# Substitutions in a minibinder against a DUF427 protein

The target is a DUF427 domain-containing protein from Aurantimonadaceae.

Target sequence: MSQTPAIRIEPEPRAVQILFHDAVIGSTKRALKLIEGSREPVYYIPREDVEMAFFQDSDRTTTCPHKGEARYWSISAEGYAAENAVWSYEQPKEAARAIAGHLAFYPDKVRIAVAEDR

Starting binder sequence: SETYELLPDKKKLTITMRHRYPNGKIKIKIEKFKSKKEILEKIEEVKEIGRKEGFIVFSTNYGYLLQKQ

The two are predicted to dock like this:
């Protein structure tokens, strides 16, 4: 049994956009890519590069033993809504400290677009 | 602005092509292919044409998005 899955956090220099229906709710060239074991990579977007006006506060929290406590937001745009579609670790544990101040998105609730060219 | 989204389906051997025009109108076309190889070739052809026409090509969790600057 693995004691600790490796967490790797790498800069993503390519442009990343987050789309909810036809609304661009985030756009950055400073995303972080978090890789944890064999799981699919998760993009974390700097908070200053998302349009927080699309987000509504949520009372949901979850706890990851390796990353800490996550808080959530819902998205409302274009006449659509998605509950608890966005999360952040505002005080992440040491292994994940680089994702402080970043937001992540569920891939079944948004489109995550990564530019193929820099 | 103008976008072109490619949504391949490897099981149905189709690409759904969603074109959003600058005026906001959307046209959707579904094209059938004989193989996965032909799907890949068509995707690369569309990307190449799009780059020449000033589109930025994104990979998405559902396929590809071309967005004009």
């Amino acid at each position: 049994m693995s004691q600790t899955p490796a967490i790797r956090i790498e800069p993503e220099p390519r442009a990343v956009q987050i789309l909810f229906h036809d609304a661009v709710i985030g756009s950055t060239k400073r995303a972080l890519k978090l890789i944890e074991g064999s799981r699919e990579p998760v993009y974390y977007i700097p908070r200053e590069d998302v349009e927080m006006a699309f987000f509504q506060d949520s009372d949901r929290t979850t706890t990851c033993p390796h990353k800490g406590e996550a808080r959530y937001w819902s998205i409302s745009a274009e006449g659509y809504a998605a509950e608890n579609a966005v999360w952040s670790y505002e005080q992440p544990k040491e292994a994940a400290r680089a994702i402080a101040g970043h937001l992540a998105f569920y891939p079944d609730k948004v489109r995550i677009a990564v530019a193929e060219d820099r | 602005s103008e976008t072109y989204e490619l949504l391949p389906d490897k099981k149905k051997l189709t690409i759904t092509m969603r074109h959003r025009y600058p005026n906001g109108k959307i046209k959707i076309k579904i094209e059938k292919f004989k193989s996965k190889k032909e799907i890949l070739e068509k995707i690369e052809e569309v990307k190449e044409i799009g780059r020449k026409e000033g589109f930025i090509v994104f990979s998405t969790n559902y396929g590809y998005l071309l967005q004009k600057q």

Every structure and binding outcome described here is a computational prediction, not a measurement.

## E5R

What is the predicted effect of E5R on binding? Negative. In the binder's first strand, E5 lies against target R111 and forms a salt bridge with it. Arginine instead reaches target D22 and the backbone of target H21, but it also brings a positive charge close to R111. In this setting, trading attraction for repulsion seems to outweigh the new contacts. We keep the starting design.

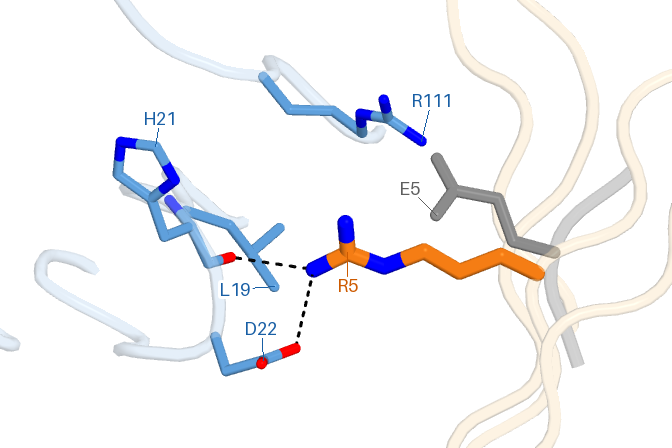
E5R is shown with the old side chain in gray, the new one in orange, and target L19, H21, D22 and R111 in blue. Dashes in these pictures mark polar contacts in a single prediction; the discussion ignores those that don't recur across predictions.

## L65F

Does L65F impair binding? Yes, predicted binding is impaired. L65, in the binder's fifth strand, makes a hydrophobic contact with target L19, and so does phenylalanine. The larger, stiffer ring may fit less comfortably, though the contacts alone do not explain the loss. Leucine stays.

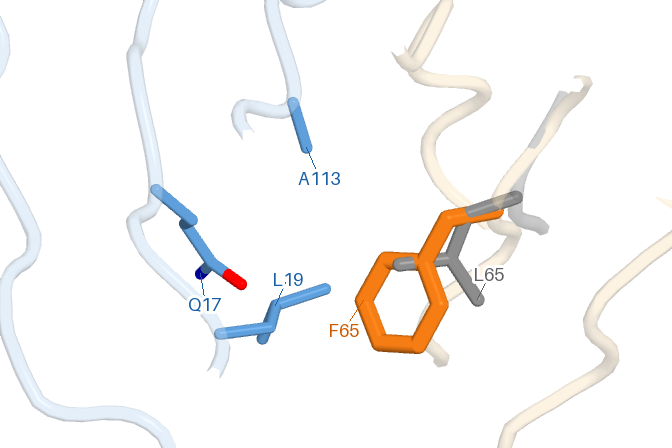
L65F is shown with target Q17, L19 and A113.

## R20E, N61D and Y64R

Do R20E, N61D and Y64R together weaken or strengthen the binder's grip? They weaken it greatly in the prediction, which no longer places the binder reliably. Beforehand, binder R20 in the second strand pairs with target D22, and the binder's loop residue N61 hydrogen-bonds to the target backbone at P107, V110 and I112. Binder Y64, in the fifth strand, only grazes target E116.

Glutamate could repel target D22, and aspartate lacks asparagine's side-chain hydrogen-bond donor. We cannot single out a culprit, and none of the three is kept.

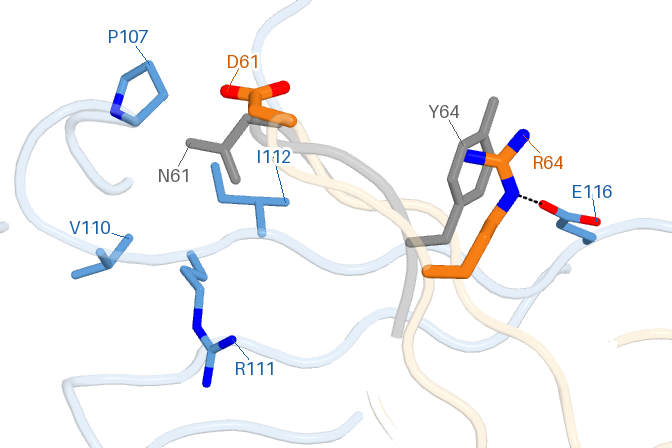
N61D and Y64R are shown with target P107, V110, R111, I112 and E116.

## R20L, S59T and N61D

Could R20L, S59T and N61D cost the binder some grip? Yes, the modelled grip loosens sharply. Binder L20 cannot form the salt bridge to target D22. In the binder's fourth strand, T59 keeps the backbone pairing with target V114 but loses serine's hydrogen bond to target E116. In the binder's loop, D61 makes no lasting contact, and Y62 no longer rests against target R111.

N61D is now a suspect twice over, but each time it comes with other changes. The starting design remains the best design so far.

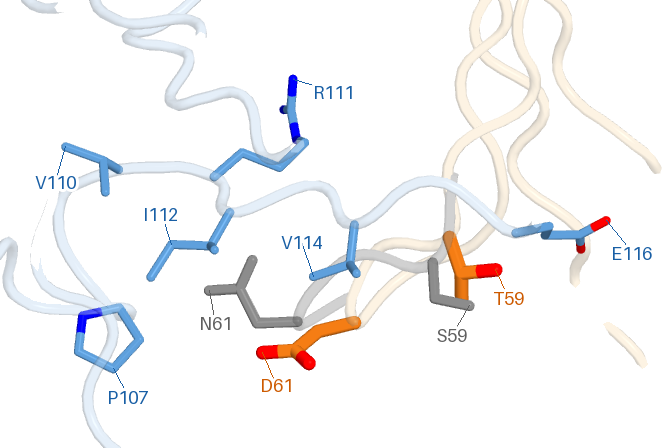
S59T and N61D are shown with target P107, V110, R111, I112, V114 and E116.

## E53N

What is the computed effect of E53N on binding? Positive. Position 53 lies in the binder's helix, and neither glutamate nor asparagine makes steady contact with the target. The substitution removes a negative charge, but the contacts offer no explanation for the gain. This becomes the best design so far.

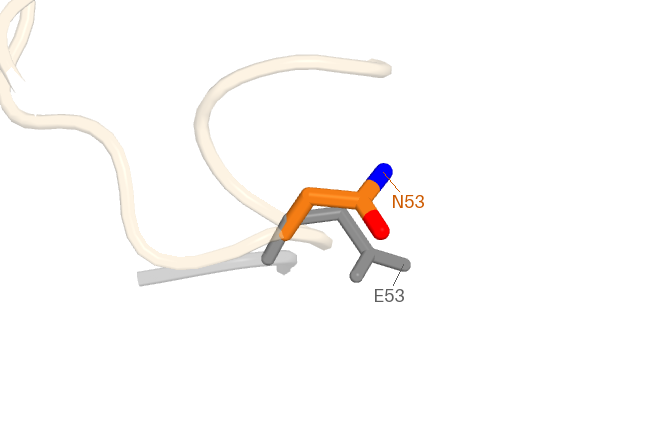
E53N is shown with no target residue near enough to draw.

## N61Q

Does N61Q impair binding? No, it improves predicted binding. Glutamine keeps the binder loop's hydrogen bonds to the backbone of target P107, V110 and I112, although the backbone-to-backbone bond with I112 goes. It also settles against target R111, while binder F58 regains a contact with target A15 seen in the starting design.

The extra methylene plausibly adds packing while letting the amide go on serving the same backbone groups. We carry N61Q forward with E53N.

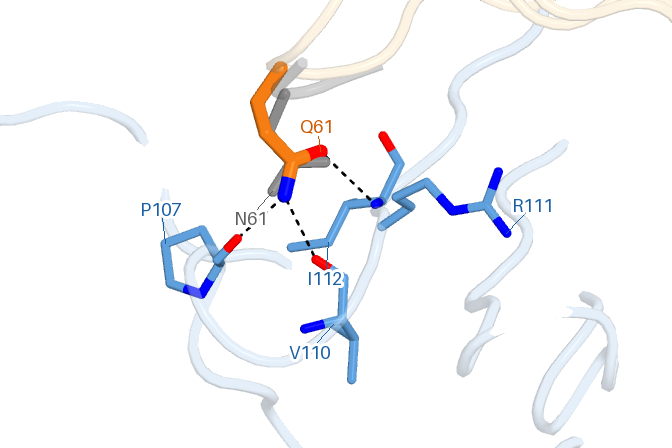
N61Q is shown with target P107, V110, R111 and I112.

## E5L

Would you say E5L weakens or strengthens the grip? It weakens it, by prediction. Leucine still touches target R111 but cannot form glutamate's salt bridge. Binder T60 gains contact with R111 while binder Y62 loses it. Nonpolar contact alone appears to be a poor replacement for the charge pair, so we set E5L aside.

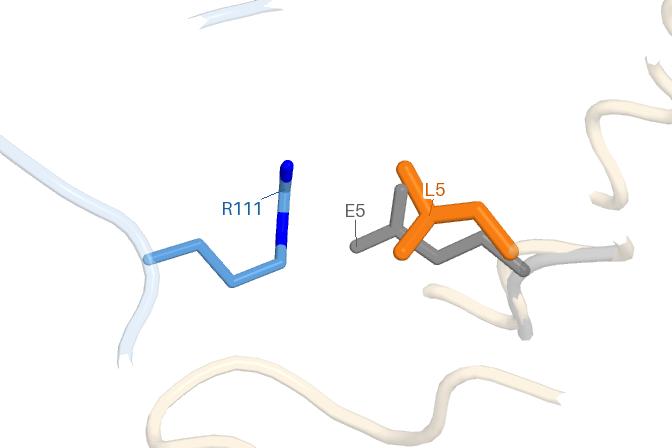
E5L is shown with target R111.

## T14N

Could T14N cost the binder any grip? No, the predicted grip stays about as before. Neither threonine nor asparagine at this position in the binder's second strand consistently touches the target, which probably explains why this polar exchange matters so little. It is not carried forward.

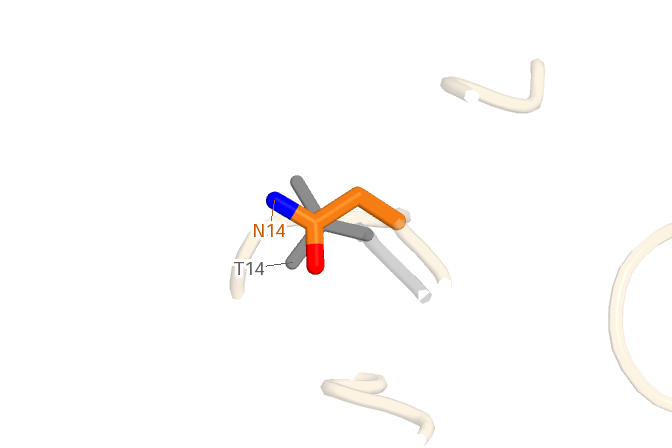
T14N is shown with no target residue close enough to include.

## F58V, S59T and L65F

What is the predicted effect of F58V, S59T and L65F together? Strongly negative, with no dependable bound arrangement left to inspect. In the best design so far, F58 in the binder's fourth strand covers target A15, Q17, A113, V114 and A115. Binder S59 bonds to target V114 and E116, and binder L65 meets target L19.

Valine is probably too small to cover the ring's patch. But L65F is already unfavorable alone and S59T may contribute, so we cannot assign the loss to F58V. We keep none of them.

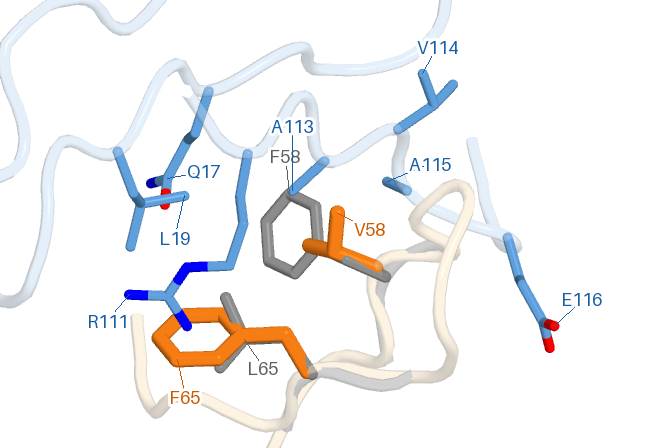
F58V and L65F, with the variant laid onto the earlier design's pose, are shown with target Q17, L19, R111, A113, V114, A115 and E116.

## F58Y

Does F58Y impair binding? No, predicted binding is left essentially intact. Tyrosine loses the contact with target A15 but still lies across Q17, A113, V114 and A115. This suggests that the broad aromatic face is what suits these mostly small target residues, and that an added hydroxyl is tolerated. With no clear gain, F58 stays.

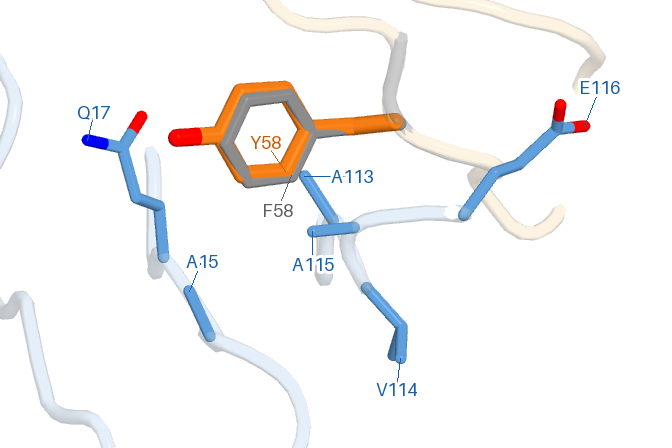
F58Y is shown with target A15, Q17, A113, V114, A115 and E116.

## R18A

Does R18A weaken or strengthen the grip? It weakens the modelled grip. R18, in the binder's second strand, forms a salt bridge with target D22, whereas the short, uncharged alanine has no steady partner. The bridge seems to matter even though binder R20 engages the same aspartate. We retain arginine.

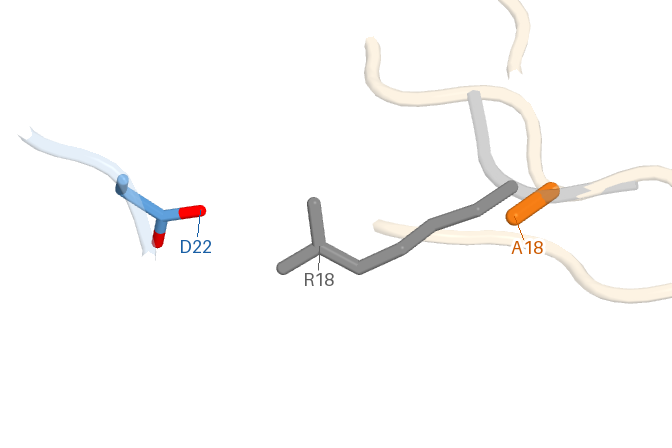
R18A is shown with target D22.

## R18N

Could R18N cost the binder some grip? Yes, the grip is predicted to loosen. Asparagine also gives up the salt bridge to target D22 and finds no lasting contact in its place. Polarity alone is apparently not enough without arginine's reach and charge. R18 stays again.

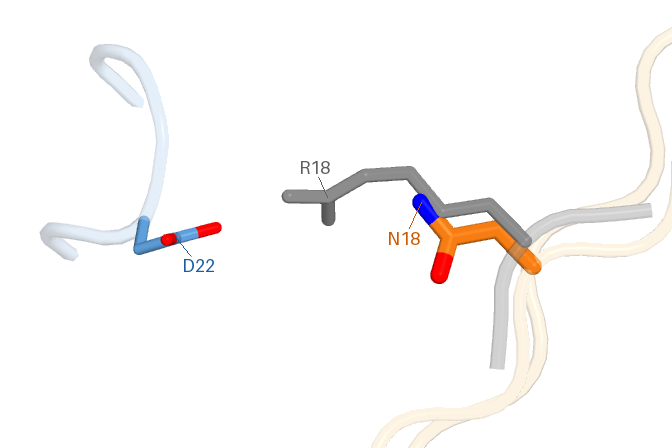
R18N is shown with target D22.

## R51E

What is the expected effect of R51E on binding? Neutral. R51, in the binder's helix, forms salt bridges with target E116 and D117. Glutamate loses these but pairs with target R118, as binder E44 now does too. Binder K47 shifts its packing from target E116 to R118, close to a like charge.

The target's tail offers both charges, so the new pairs plausibly make up for the old. The best design so far keeps R51.

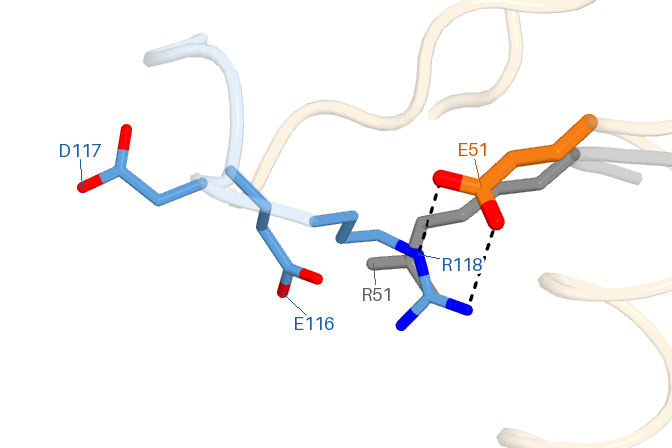
R51E is shown with target E116, D117 and R118.

## K47H

Does K47H impair binding? Yes, predicted binding is severely impaired. K47, a helical turn from binder R51, lies along target E116 and forms a salt bridge with it. Histidine is shorter and mostly uncharged at neutral pH, and it hardly reaches E116. Losing that pair with nothing to replace it likely explains the drop. Lysine stays.

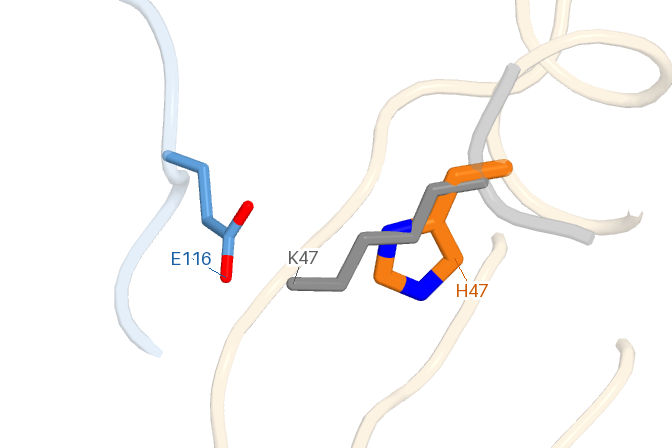
K47H is shown with target E116.

## E5R, P22D and E41K

Can you tell whether E5R, P22D and E41K together weaken or strengthen the grip? They strengthen it in the prediction. Binder R5 again gives up the salt bridge to target R111 for one with target D22 and a hydrogen bond to the backbone of target H21. This time it also packs against R111 despite their like charges, and binder T60 gains contact with R111 too.

Binder positions 22, in a loop, and 41, in the helix, make no steady target contact before or after. Since E5R alone is unfavorable in the starting design, its effect may depend on its surroundings, which now also include N53 and Q61. No single substitution can take the credit, and all three enter the best design so far.

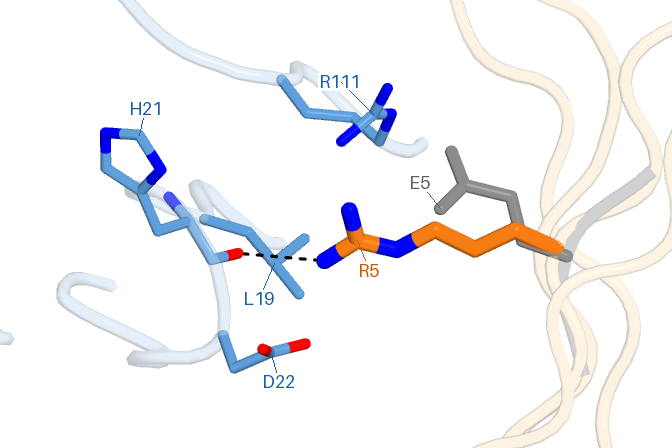
E5R is shown in this design with target L19, H21, D22 and R111.

## Q61V

Could Q61V cost the binder some grip? Yes, the computed grip loosens drastically, and the binder's placement becomes uncertain. Binder Q61 hydrogen-bonds to the backbone of target P107, V110 and I112 and leans on target R111. Valine's short, branched side chain cannot form hydrogen bonds, which points to the amide as an anchor. We keep glutamine.

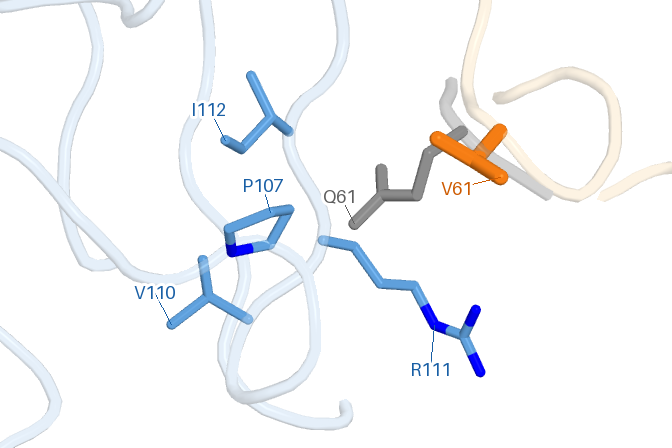
Q61V is shown with target P107, V110, R111 and I112.

## R18M

What is the predicted effect of R18M on binding? Strongly negative. Methionine is long but uncharged, and the salt bridge to target D22 disappears. Binder R5 also loses its bonds to target H21 and D22, and binder Y62 comes away from target R111. Length without charge seems insufficient, and these wider losses may explain the size of the drop. R18 is retained.

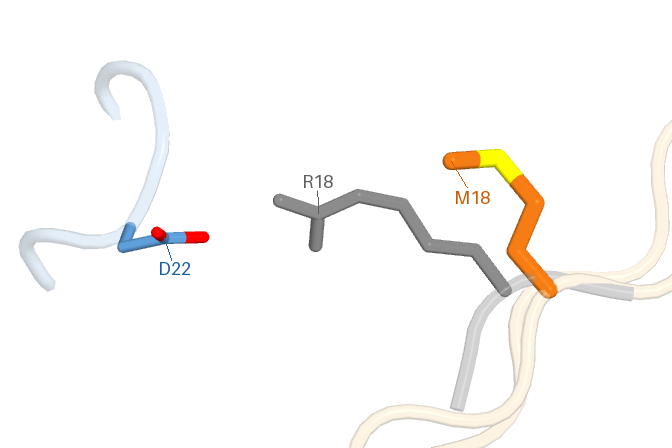
R18M is shown with target D22.

## I26M

Does I26M impair binding? Yes, modelled binding is impaired. At this position in the binder's third strand, both residues only brush target D22, so the contacts do not explain the result. One possibility is that β-branched isoleucine supports the strand better. We keep I26.

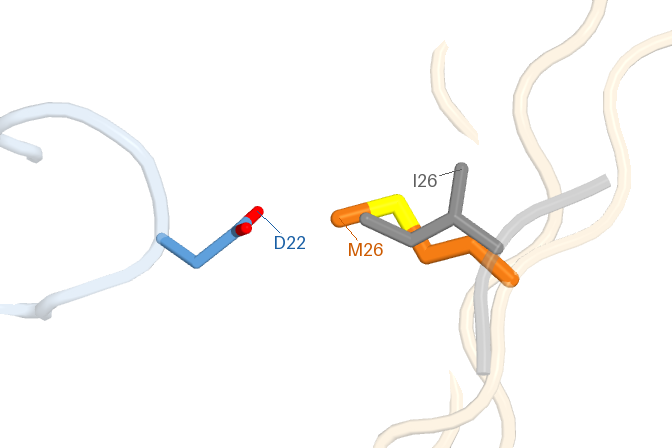
I26M is shown with target D22.

## What this target wants from a binder

The best design overall carries E5R, P22D, E41K, E53N and N61Q. It is predicted to bind far better than the starting design, and its interface is modelled with confidence.

Final binder sequence: SETYRLLPDKKKLTITMRHRYDNGKIKIKIEKFKSKKEILKKIEEVKEIGRKNGFIVFSTQYGYLLQKQ

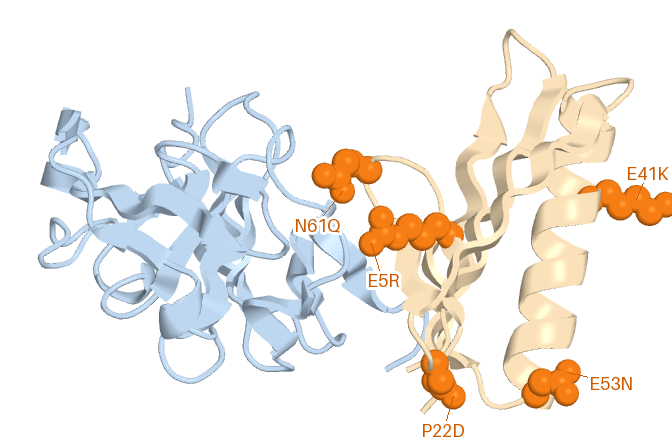
The whole final complex is shown with the target in pale blue, the binder in pale orange, and the side chains that differ from the start as orange spheres.

The predictions favor a binder strand that pairs with the target's backbone, binder V57 with target E116 and binder S59 with target V114. Between them, position 58 suits an aromatic ring, either phenylalanine or tyrosine. Binder position 61 calls for a neutral amide, preferably glutamine, to meet the backbone of target P107, V110 and I112, with binder T60 and Y62 packing against target R111. Leucine is preferred to phenylalanine at binder position 65, beside target L19, and binder Q67 adds a hydrogen bond to target Q17.

Around this core, the predictions favor long, positive side chains facing the target's acids: binder R18 and probably R20 at target D22, and binder K47 at target E116. Binder position 51 accepts either charge, while arginine at position 5 is favored only in combination with other substitutions.

The changes to avoid, by these predictions, are removing the charge at binder position 18, histidine at 47, valine at 61, leucine at 5 and methionine at 26. N61D, S59T, F58V, Y64R and replacements of R20 also deserve caution, although the evidence against them comes only from combined substitutions.